# Designing a nanobody against a YlxR family protein

The target, a YlxR family protein from an Anaerolineae bacterium: MAKKKHIPQRTCIGCRTVKSKRDMIRIVRTPAQTLIIDSTGKANGRGVYVCTETQCLEKGLKKERLAQALKITPSDEVVAQLFRSVHDELSKA

The starting nanobody (VHH): QVQLVESGGGLVQAGGSLRLSCAASGSTSGILFMGWYRQAPGKQRELVAAILGKELTYYADSVKGRFTLSRDNAKNTVYLQMNSLKPEDTAVYYCNVISRRNYWGQGTQVTVSS

In silico complex, binder last:
Amino acid sequence: MAKKKHIPQRTCIGCRTVKSKRDMIRIVRTPAQTLIIDSTGKANGRGVYVCTETQCLEKGLKKERLAQALKITPSDEVVAQLFRSVHDELSKA
Amino acid sequence: QVQLVESGGGLVQAGGSLRLSCAASGSTSGILFMGWYRQAPGKQRELVAAILGKELTYYADSVKGRFTLSRDNAKNTVYLQMNSLKPEDTAVYYCNVISRRNYWGQGTQVTVSS
């Protein structure tokens, strides 16, 4: 069965596989050069997607992978805040 | 459902070491995060160290080089080896596991005397 046009697909930066974006979280580099989780899809900035599966998150949240995908050299503090934000997002029921 | 059993806390002199352990049981196949938070009196709970999956580890700046998180996958157990302890490490340490839900241990007291 063909997928409907209104469910866009994106490449996961963890596994490099194209999947439905509803199965992913969006990480956005804001104009202020911070990294946030964008649950609305409306945040301004460069965005990437990662599946909410262990292997995808493990690869996608590495400093080097984030730097390449988001065109940023994140500090340890920025990566730490992102790690905590992912933790918070995944703890929502 | 995930059940967490913490152990290893106690009283130790500054410069000493402790090893915390947290064993997870129950529905453990979907675990994403395992790790440790701590909370000192009058302060917010803070992430100390966490492992996502098998290899992605994170440490707070205040503990880097002194604390080591390791995981025994066969036992679904994480360990926090705490070396070169300082009085500011005094806190209740909480095991944390995220799978389908966010699970917390009951907390174990670590007290570092000067």

The site is mostly helical. One stretch of the target presents Thr54, Leu57, Glu58 and Leu61, and another presents Phe83, His87, Leu90 and Ser91, mixing hydrophobic and polar side chains. All three CDRs make contact, as does the nanobody's framework Tyr37.

Numbering is sequential along each chain, not by an antibody scheme, and substitutions are always in the binder. The structures and effects on binding are all computed, so treat them as plausible guesses rather than measurements.

## Round 1

The round combines Ile31Val, Phe33Leu, Gly53Asp and Ile98Val. Phe33 and Ile98 rest on target His87 and Leu90, with Phe33 also on Phe83. Ile31 and Gly53 graze target Thr54, and Gly53 also Glu58.

The variant ranks lower than the start and has no reliable pose. Smaller hydrophobes may leave gaps, and Asp53 may repel target Glu58.

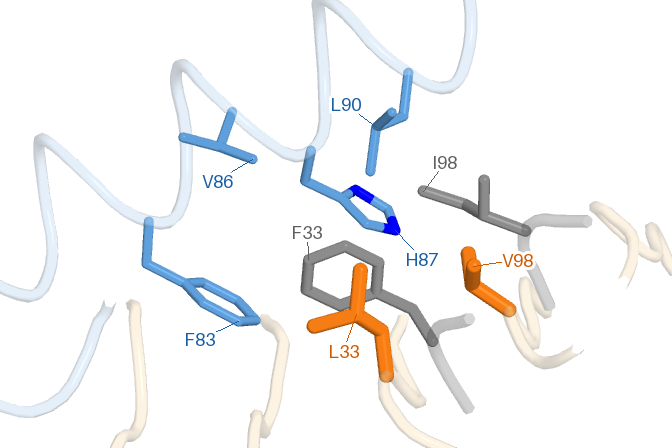
Phe33Leu and Ile98Val by target Phe83, His87 and Leu90, with old side chains gray, new ones orange and the target blue. Each close-up shows one of several predicted models, with close polar atoms joined by dashes; only those that persist from model to model count as bonds in the text.

## Round 2

Next come Leu32Ile, Gly53Gln, Tyr58His and Asn96Arg. Leu32 contacts target Glu53 and Thr54, Tyr58 lies on Ala80 and Phe83, and Asn96 hydrogen-bonds to His87.

The predicted effect is strongly negative, and the binding mode becomes uncertain. A long, charged arginine may substitute poorly for Asn96, though any of the four could be responsible.

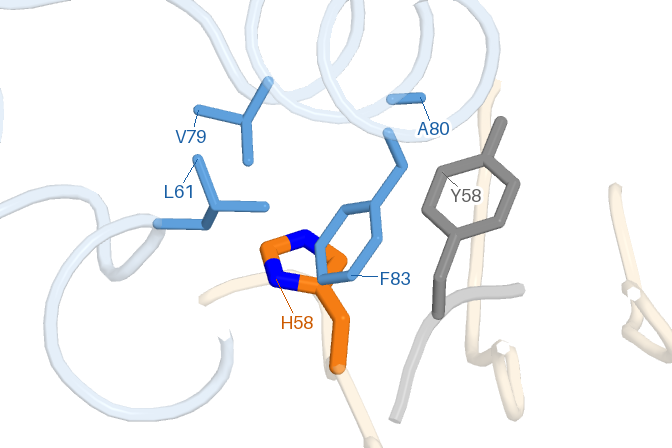
Tyr58His near target Leu61, Val79, Ala80 and Phe83.

## Round 3

Leu32Tyr, Phe33Gly, Tyr58His and Ile98Tyr alter contacts with both stretches, including those of binder Phe33 and Ile98 with target His87 and Leu90.

This is expected to be a much weaker binder, with no dependable placement. Glycine removes the side chain covering target Phe83, and the tyrosines may be too bulky.

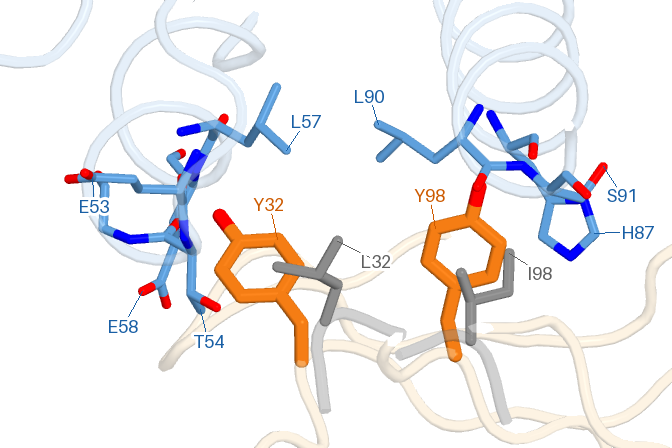
Ile98Tyr and Leu32Tyr, overlaid on the earlier pose, with target Glu53, Thr54, His87 and Leu90.

## Round 4

Phe33Arg replaces the ring on target Phe83, His87 and Leu90, while Gly53Tyr changes the residue skimming Thr54 and Glu58.

The pair ranks far lower and cannot be placed with confidence. Burying a charge against hydrophobic residues is a plausible cost, as is crowding at binder position 53.

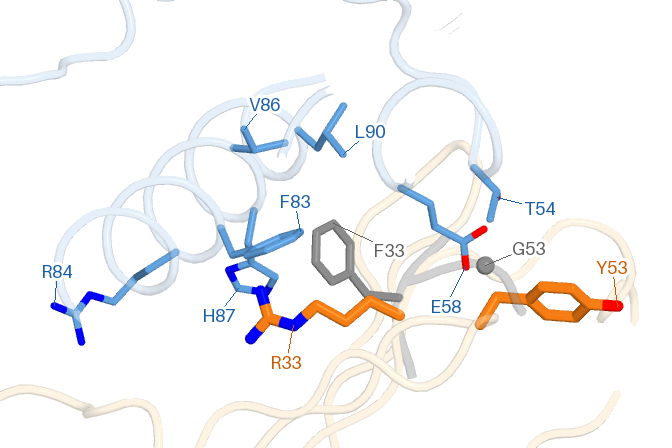
Phe33Arg and Gly53Tyr with target Thr54, Glu58, Phe83 and His87.

## Round 5

Ile98Leu changes a CDR3 residue sitting against target His87 and Leu90.

The predicted effect is positive, and this becomes the current lead. Leu98 contacts target Leu90 and Ser91, while binder Phe33 loses Leu90. Leucine branches farther from the backbone than isoleucine, which probably suits this end of the helix.

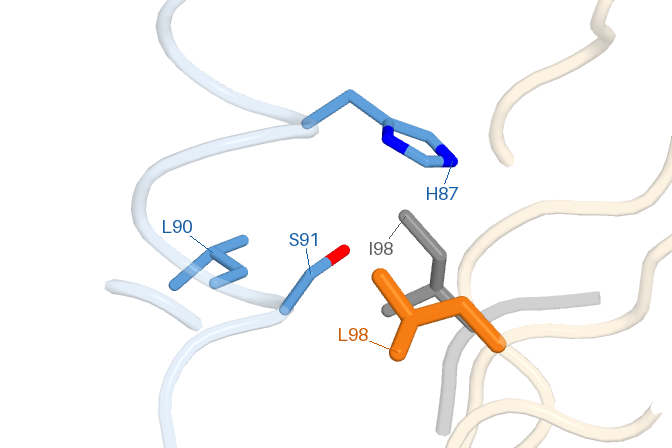
Ile98Leu beside target His87, Leu90 and Ser91.

## Round 6

Phe33Ile comes with Thr57Ile. Phe33 now lies on target Phe83 and His87, and Thr57 only brushes Phe83.

The variant ranks higher, so both substitutions carry forward. Ile33 keeps the same partners, and Ile57 lightly touches target Ala80 and Phe83. Binder Glu55 no longer sits close to target Glu58, perhaps easing repulsion, and binder Leu56 also leaves Glu58. Neither substitution can claim the gain alone.

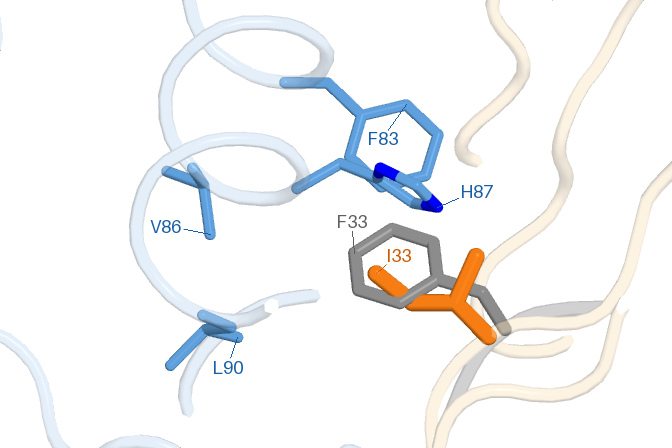
Phe33Ile with target Phe83, Val86, His87 and Leu90.

## Round 7

The substitutions are Leu32Phe, Leu52Phe, Gly53His and Tyr58Phe. Leu32 and Leu52 both meet target Thr54 and Leu57, with Leu52 also reaching Glu58 and Phe83. Tyr58 hydrogen-bonds to target Arg84.

Predicted binding is far weaker than the current lead's, with no trustworthy pose. Three new rings may overfill the space, and Phe58 lacks the hydroxyl for a side-chain hydrogen bond.

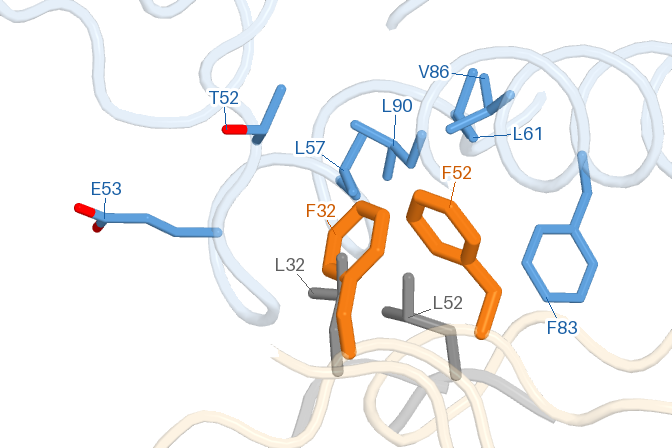
Leu32Phe and Leu52Phe, superposed on the earlier pose, with target Glu53, Leu57, Leu61 and Phe83.

## Round 8

This round makes Leu32Gly, Met34His, Gly53Ser and Leu56Ile. Leu32 lies on target Glu53, Thr54 and Leu57, and Leu56 on Leu61 and Phe83. Gly53 makes only glancing contact, and Met34 nothing steady.

The result is expected to be a stronger binder and becomes the current lead. Gly32 nearly lets go and His34 has no steady partner, but Ser53 meets target Glu58 and Ile56 adds Val79. Binder Leu52 trades target Thr54 for Leu61, and binder Leu47 and Leu98 gain His87. Better hydrophobic packing may outweigh the loss of binder Lys54's backbone hydrogen bond to Glu58.

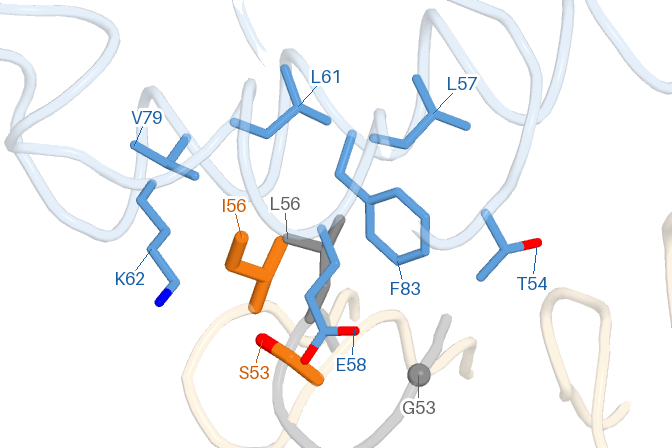
Leu56Ile and Gly53Ser with target Glu58, Leu61, Val79 and Phe83.

## Round 9

Leu52Ile, Ile56Leu, Tyr58Ala and Arg100Tyr go in together. The first three old residues surround target Phe83, while Arg100 has no consistent partner.

The ranking drops sharply, leaving no clear pose. Removing one ring and reshaping two neighbors probably disrupts CDR2 packing.

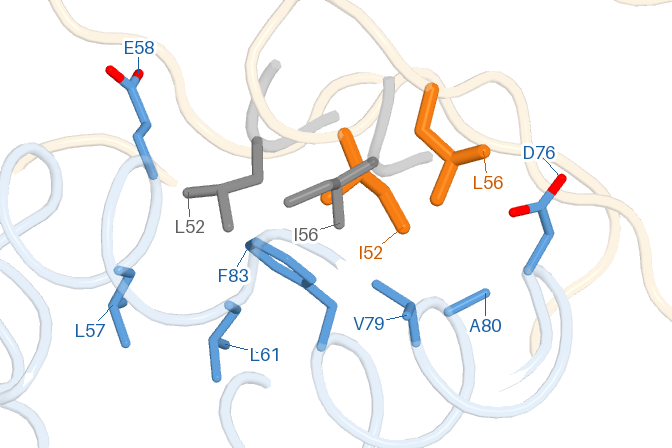
Leu52Ile and Ile56Leu near target Leu57, Leu61, Val79 and Phe83.

## Round 10

Ile56Leu is now tested alone. Ile56 sits against target Leu61, Val79 and Phe83.

The predicted effect is negative. Leu56 contacts target Glu58 instead of Val79, and binder Leu52 loses Leu61. The two side chains are isomers, so shape is the likely explanation, with isoleucine fitting this hydrophobic patch better.

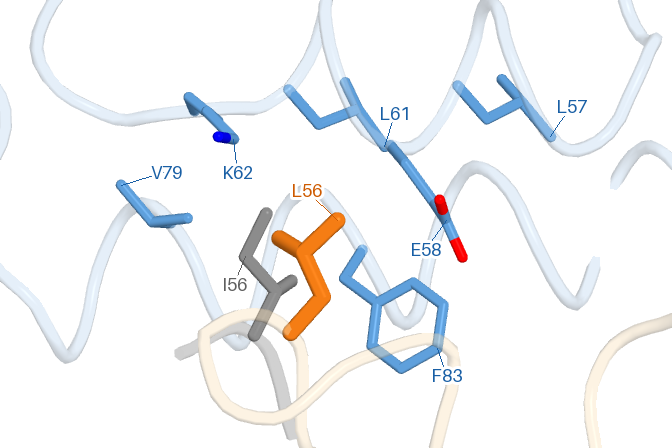
Ile56Leu with target Glu58, Leu61, Val79 and Phe83.

## Round 11

Gly32Leu is paired with Tyr58Phe. Gly32 grazes target Thr54, and Tyr58 rests on Phe83 and Arg84.

This ranks lower. Phe58 keeps its partners and Leu32 contacts target Glu53 and Thr54, but binder Leu52 loses Leu61, and binder Leu98 loses His87 and Ser91. Bulk at position 32 may shift the nanobody, though the missing hydroxyl could also matter.

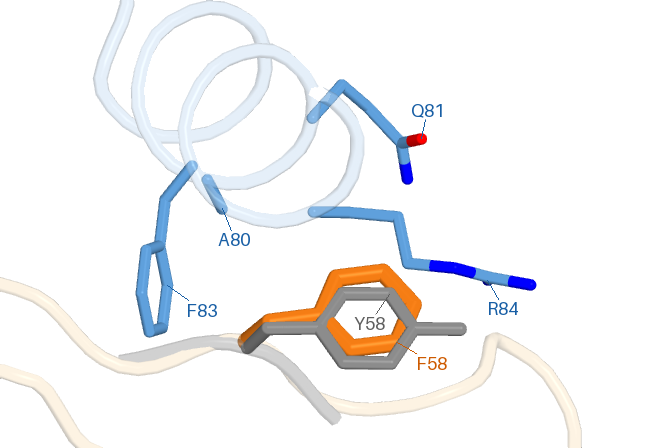
Tyr58Phe beside target Ala80, Phe83 and Arg84.

## Round 12

Ile57Thr and Tyr58Ser change neighboring residues. Ile57 brushes target Ala80 and Phe83, while Tyr58 covers Phe83 and Arg84.

A much weaker binder is expected. The partners stay the same, and Ser58 even hydrogen-bonds to target Arg84, so the contacts alone do not explain the drop. Serine presumably buries much less surface than tyrosine, but Thr57 may contribute too.

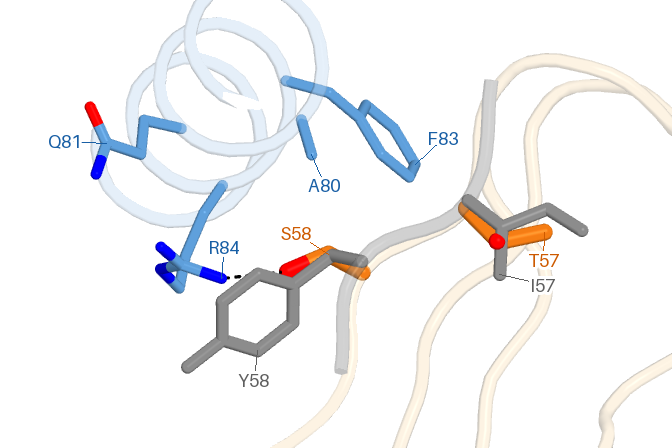
Tyr58Ser and Ile57Thr with target Ala80, Phe83 and Arg84.

## Round 13

Ile57Val trims a side chain in light contact with target Ala80 and Phe83.

The predicted effect is about neutral, and Ile57 stays. Valine makes the same faint contacts, suggesting that the extra carbon does little.

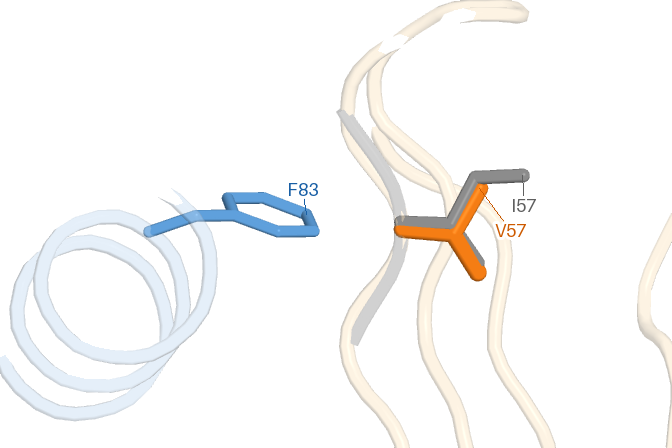
Ile57Val near target Phe83.

## Round 14

Leu52Tyr replaces the residue nestled among target Leu57, Glu58, Leu61 and Phe83.

The variant ranks far lower, without a convincing pose. This one substitution is enough, probably because a rigid ring with a polar tip cannot fit where leucine bridges the helices.

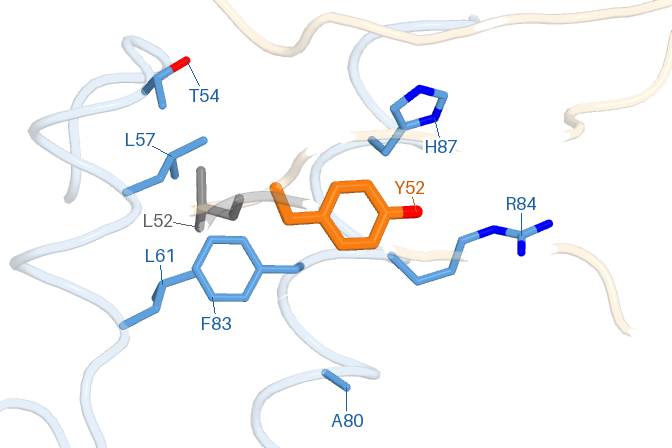
Leu52Tyr among target Leu57, Leu61 and Phe83.

## Round 15

The set is Ile51Asn, Ser53Gly, Tyr58Asp and Leu98Phe. Ile51 skims target Phe83, Ser53 meets Glu58, Tyr58 covers Phe83 and Arg84, and Leu98 spans His87, Leu90 and Ser91.

The predicted effect is strongly negative and the pose unresolved. Aspartate is probably a poor cover for target Phe83, although the causes cannot be separated.

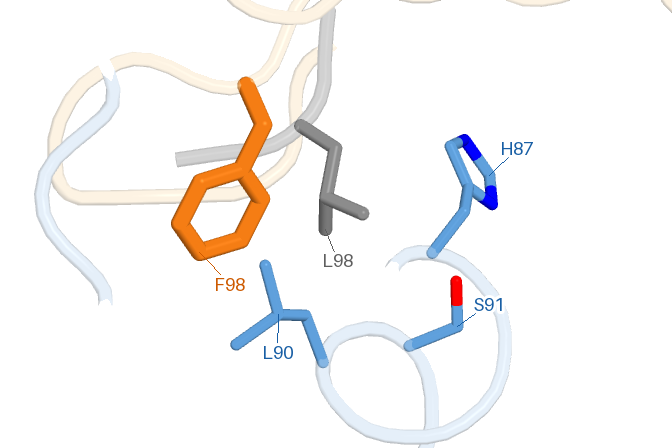
Leu98Phe, placed on the earlier pose, with target His87, Leu90 and Ser91.

## Round 16

Ala50Tyr and Leu52His both change residues on target Phe83, with Leu52 also touching Leu57, Glu58 and Leu61.

The pair ranks far below the current lead and finds no reliable orientation. Another ring at position 52 may again fit badly, and Tyr50 may add crowding.

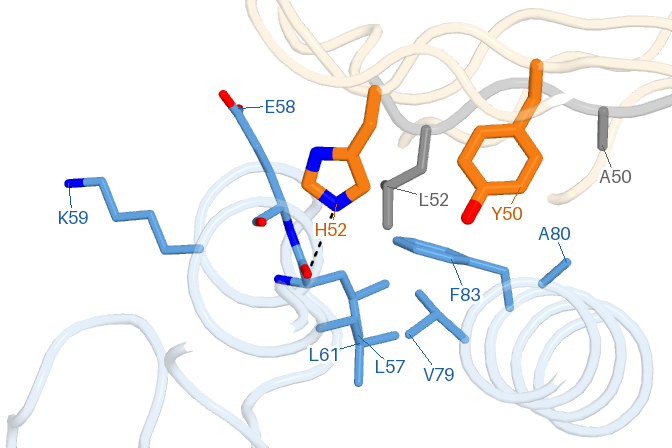
Leu52His and Ala50Tyr with target Leu57, Glu58, Leu61 and Phe83.

## Round 17

Ala50Met lengthens a small side chain facing target Phe83.

The ranking is essentially unchanged, so Ala50 stays. Met50 also reaches target Arg84 and His87, but binder Tyr37 and Leu47 lose His87, and binder Leu52 loses Leu61. The gains and losses seem to cancel.

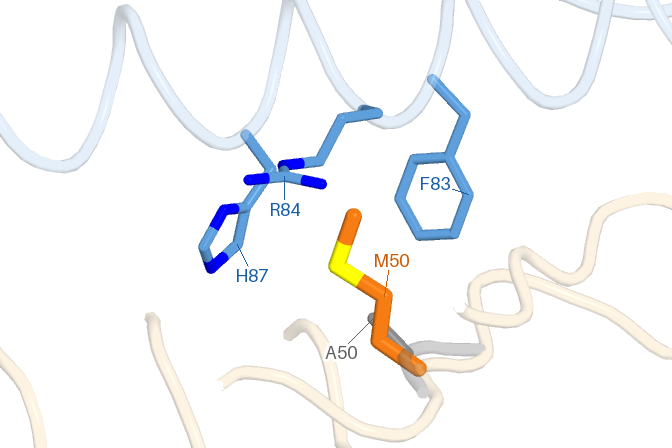
Ala50Met with target Phe83, Arg84 and His87.

## Round 18

Gly32Leu, Ser53Gly, Ile56Leu and Leu98Ile restore starting residues. In the current lead, these positions touch target Thr54, Glu58, the Val79 patch and the Leu90 region, respectively.

This is expected to be a far weaker binder. Hydrogen bonds return from binder Tyr37 to target His87, and from the backbone of binder Lys54 and Glu55 to Glu58. However, position 56 loses target Val79, binder Leu52 loses Leu61, and binder Lys64 loses its salt bridge to Glu77. The restored bonds apparently cannot compensate.

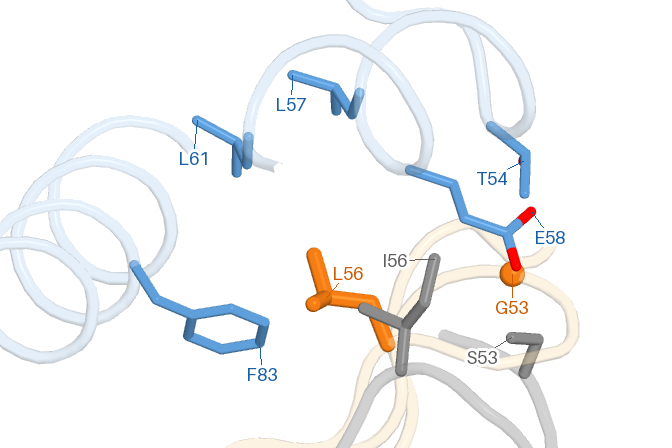
Ile56Leu and Ser53Gly, with the old binder overlaid on the new pose, by target Glu58, Leu61 and Phe83.

## The best design and what the target wants

The best design comes from round 8: QVQLVESGGGLVQAGGSLRLSCAASGSTSGIGIHGWYRQAPGKQRELVAAILSKEIIYYADSVKGRFTLSRDNAKNTVYLQMNSLKPEDTAVYYCNVLSRRNYWGQGTQVTVSS

It carries Leu32Gly, Phe33Ile, Met34His, Gly53Ser, Leu56Ile, Thr57Ile and Ile98Leu. It ranks far higher than the start, and its interface is predicted with confidence.

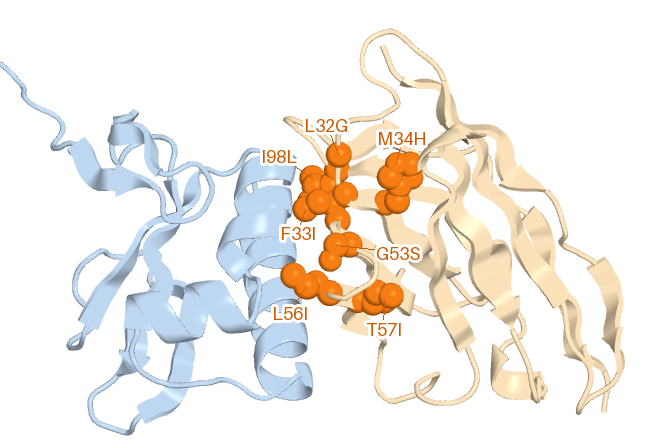
The final complex, with the target pale blue, the binder pale orange and the changed side chains as orange spheres.

The predictions favor well-fitted hydrophobic packing around target Phe83, which binder Ile33, Ala50, Leu52, Ile56 and Tyr58 all contact. Single substitutions give the clearest evidence: leucine over tyrosine at 52, isoleucine over leucine at 56, and leucine over isoleucine at 98, facing target His87, Leu90 and Ser91. Framework Tyr37 and Leu47 also cover target His87, while binder Lys64 pairs with Glu77.

Glycine at 32, isoleucine at 33, serine at 53 and tyrosine at 58 are favored only on evidence from combined substitutions. Position 57 tolerates valine, and position 50 methionine.

The predictions argue against rings at 52 and, less directly, against tiny or charged residues at 33 and 58. Extra hydrogen bonds do not appear to make up for poorer packing at this site.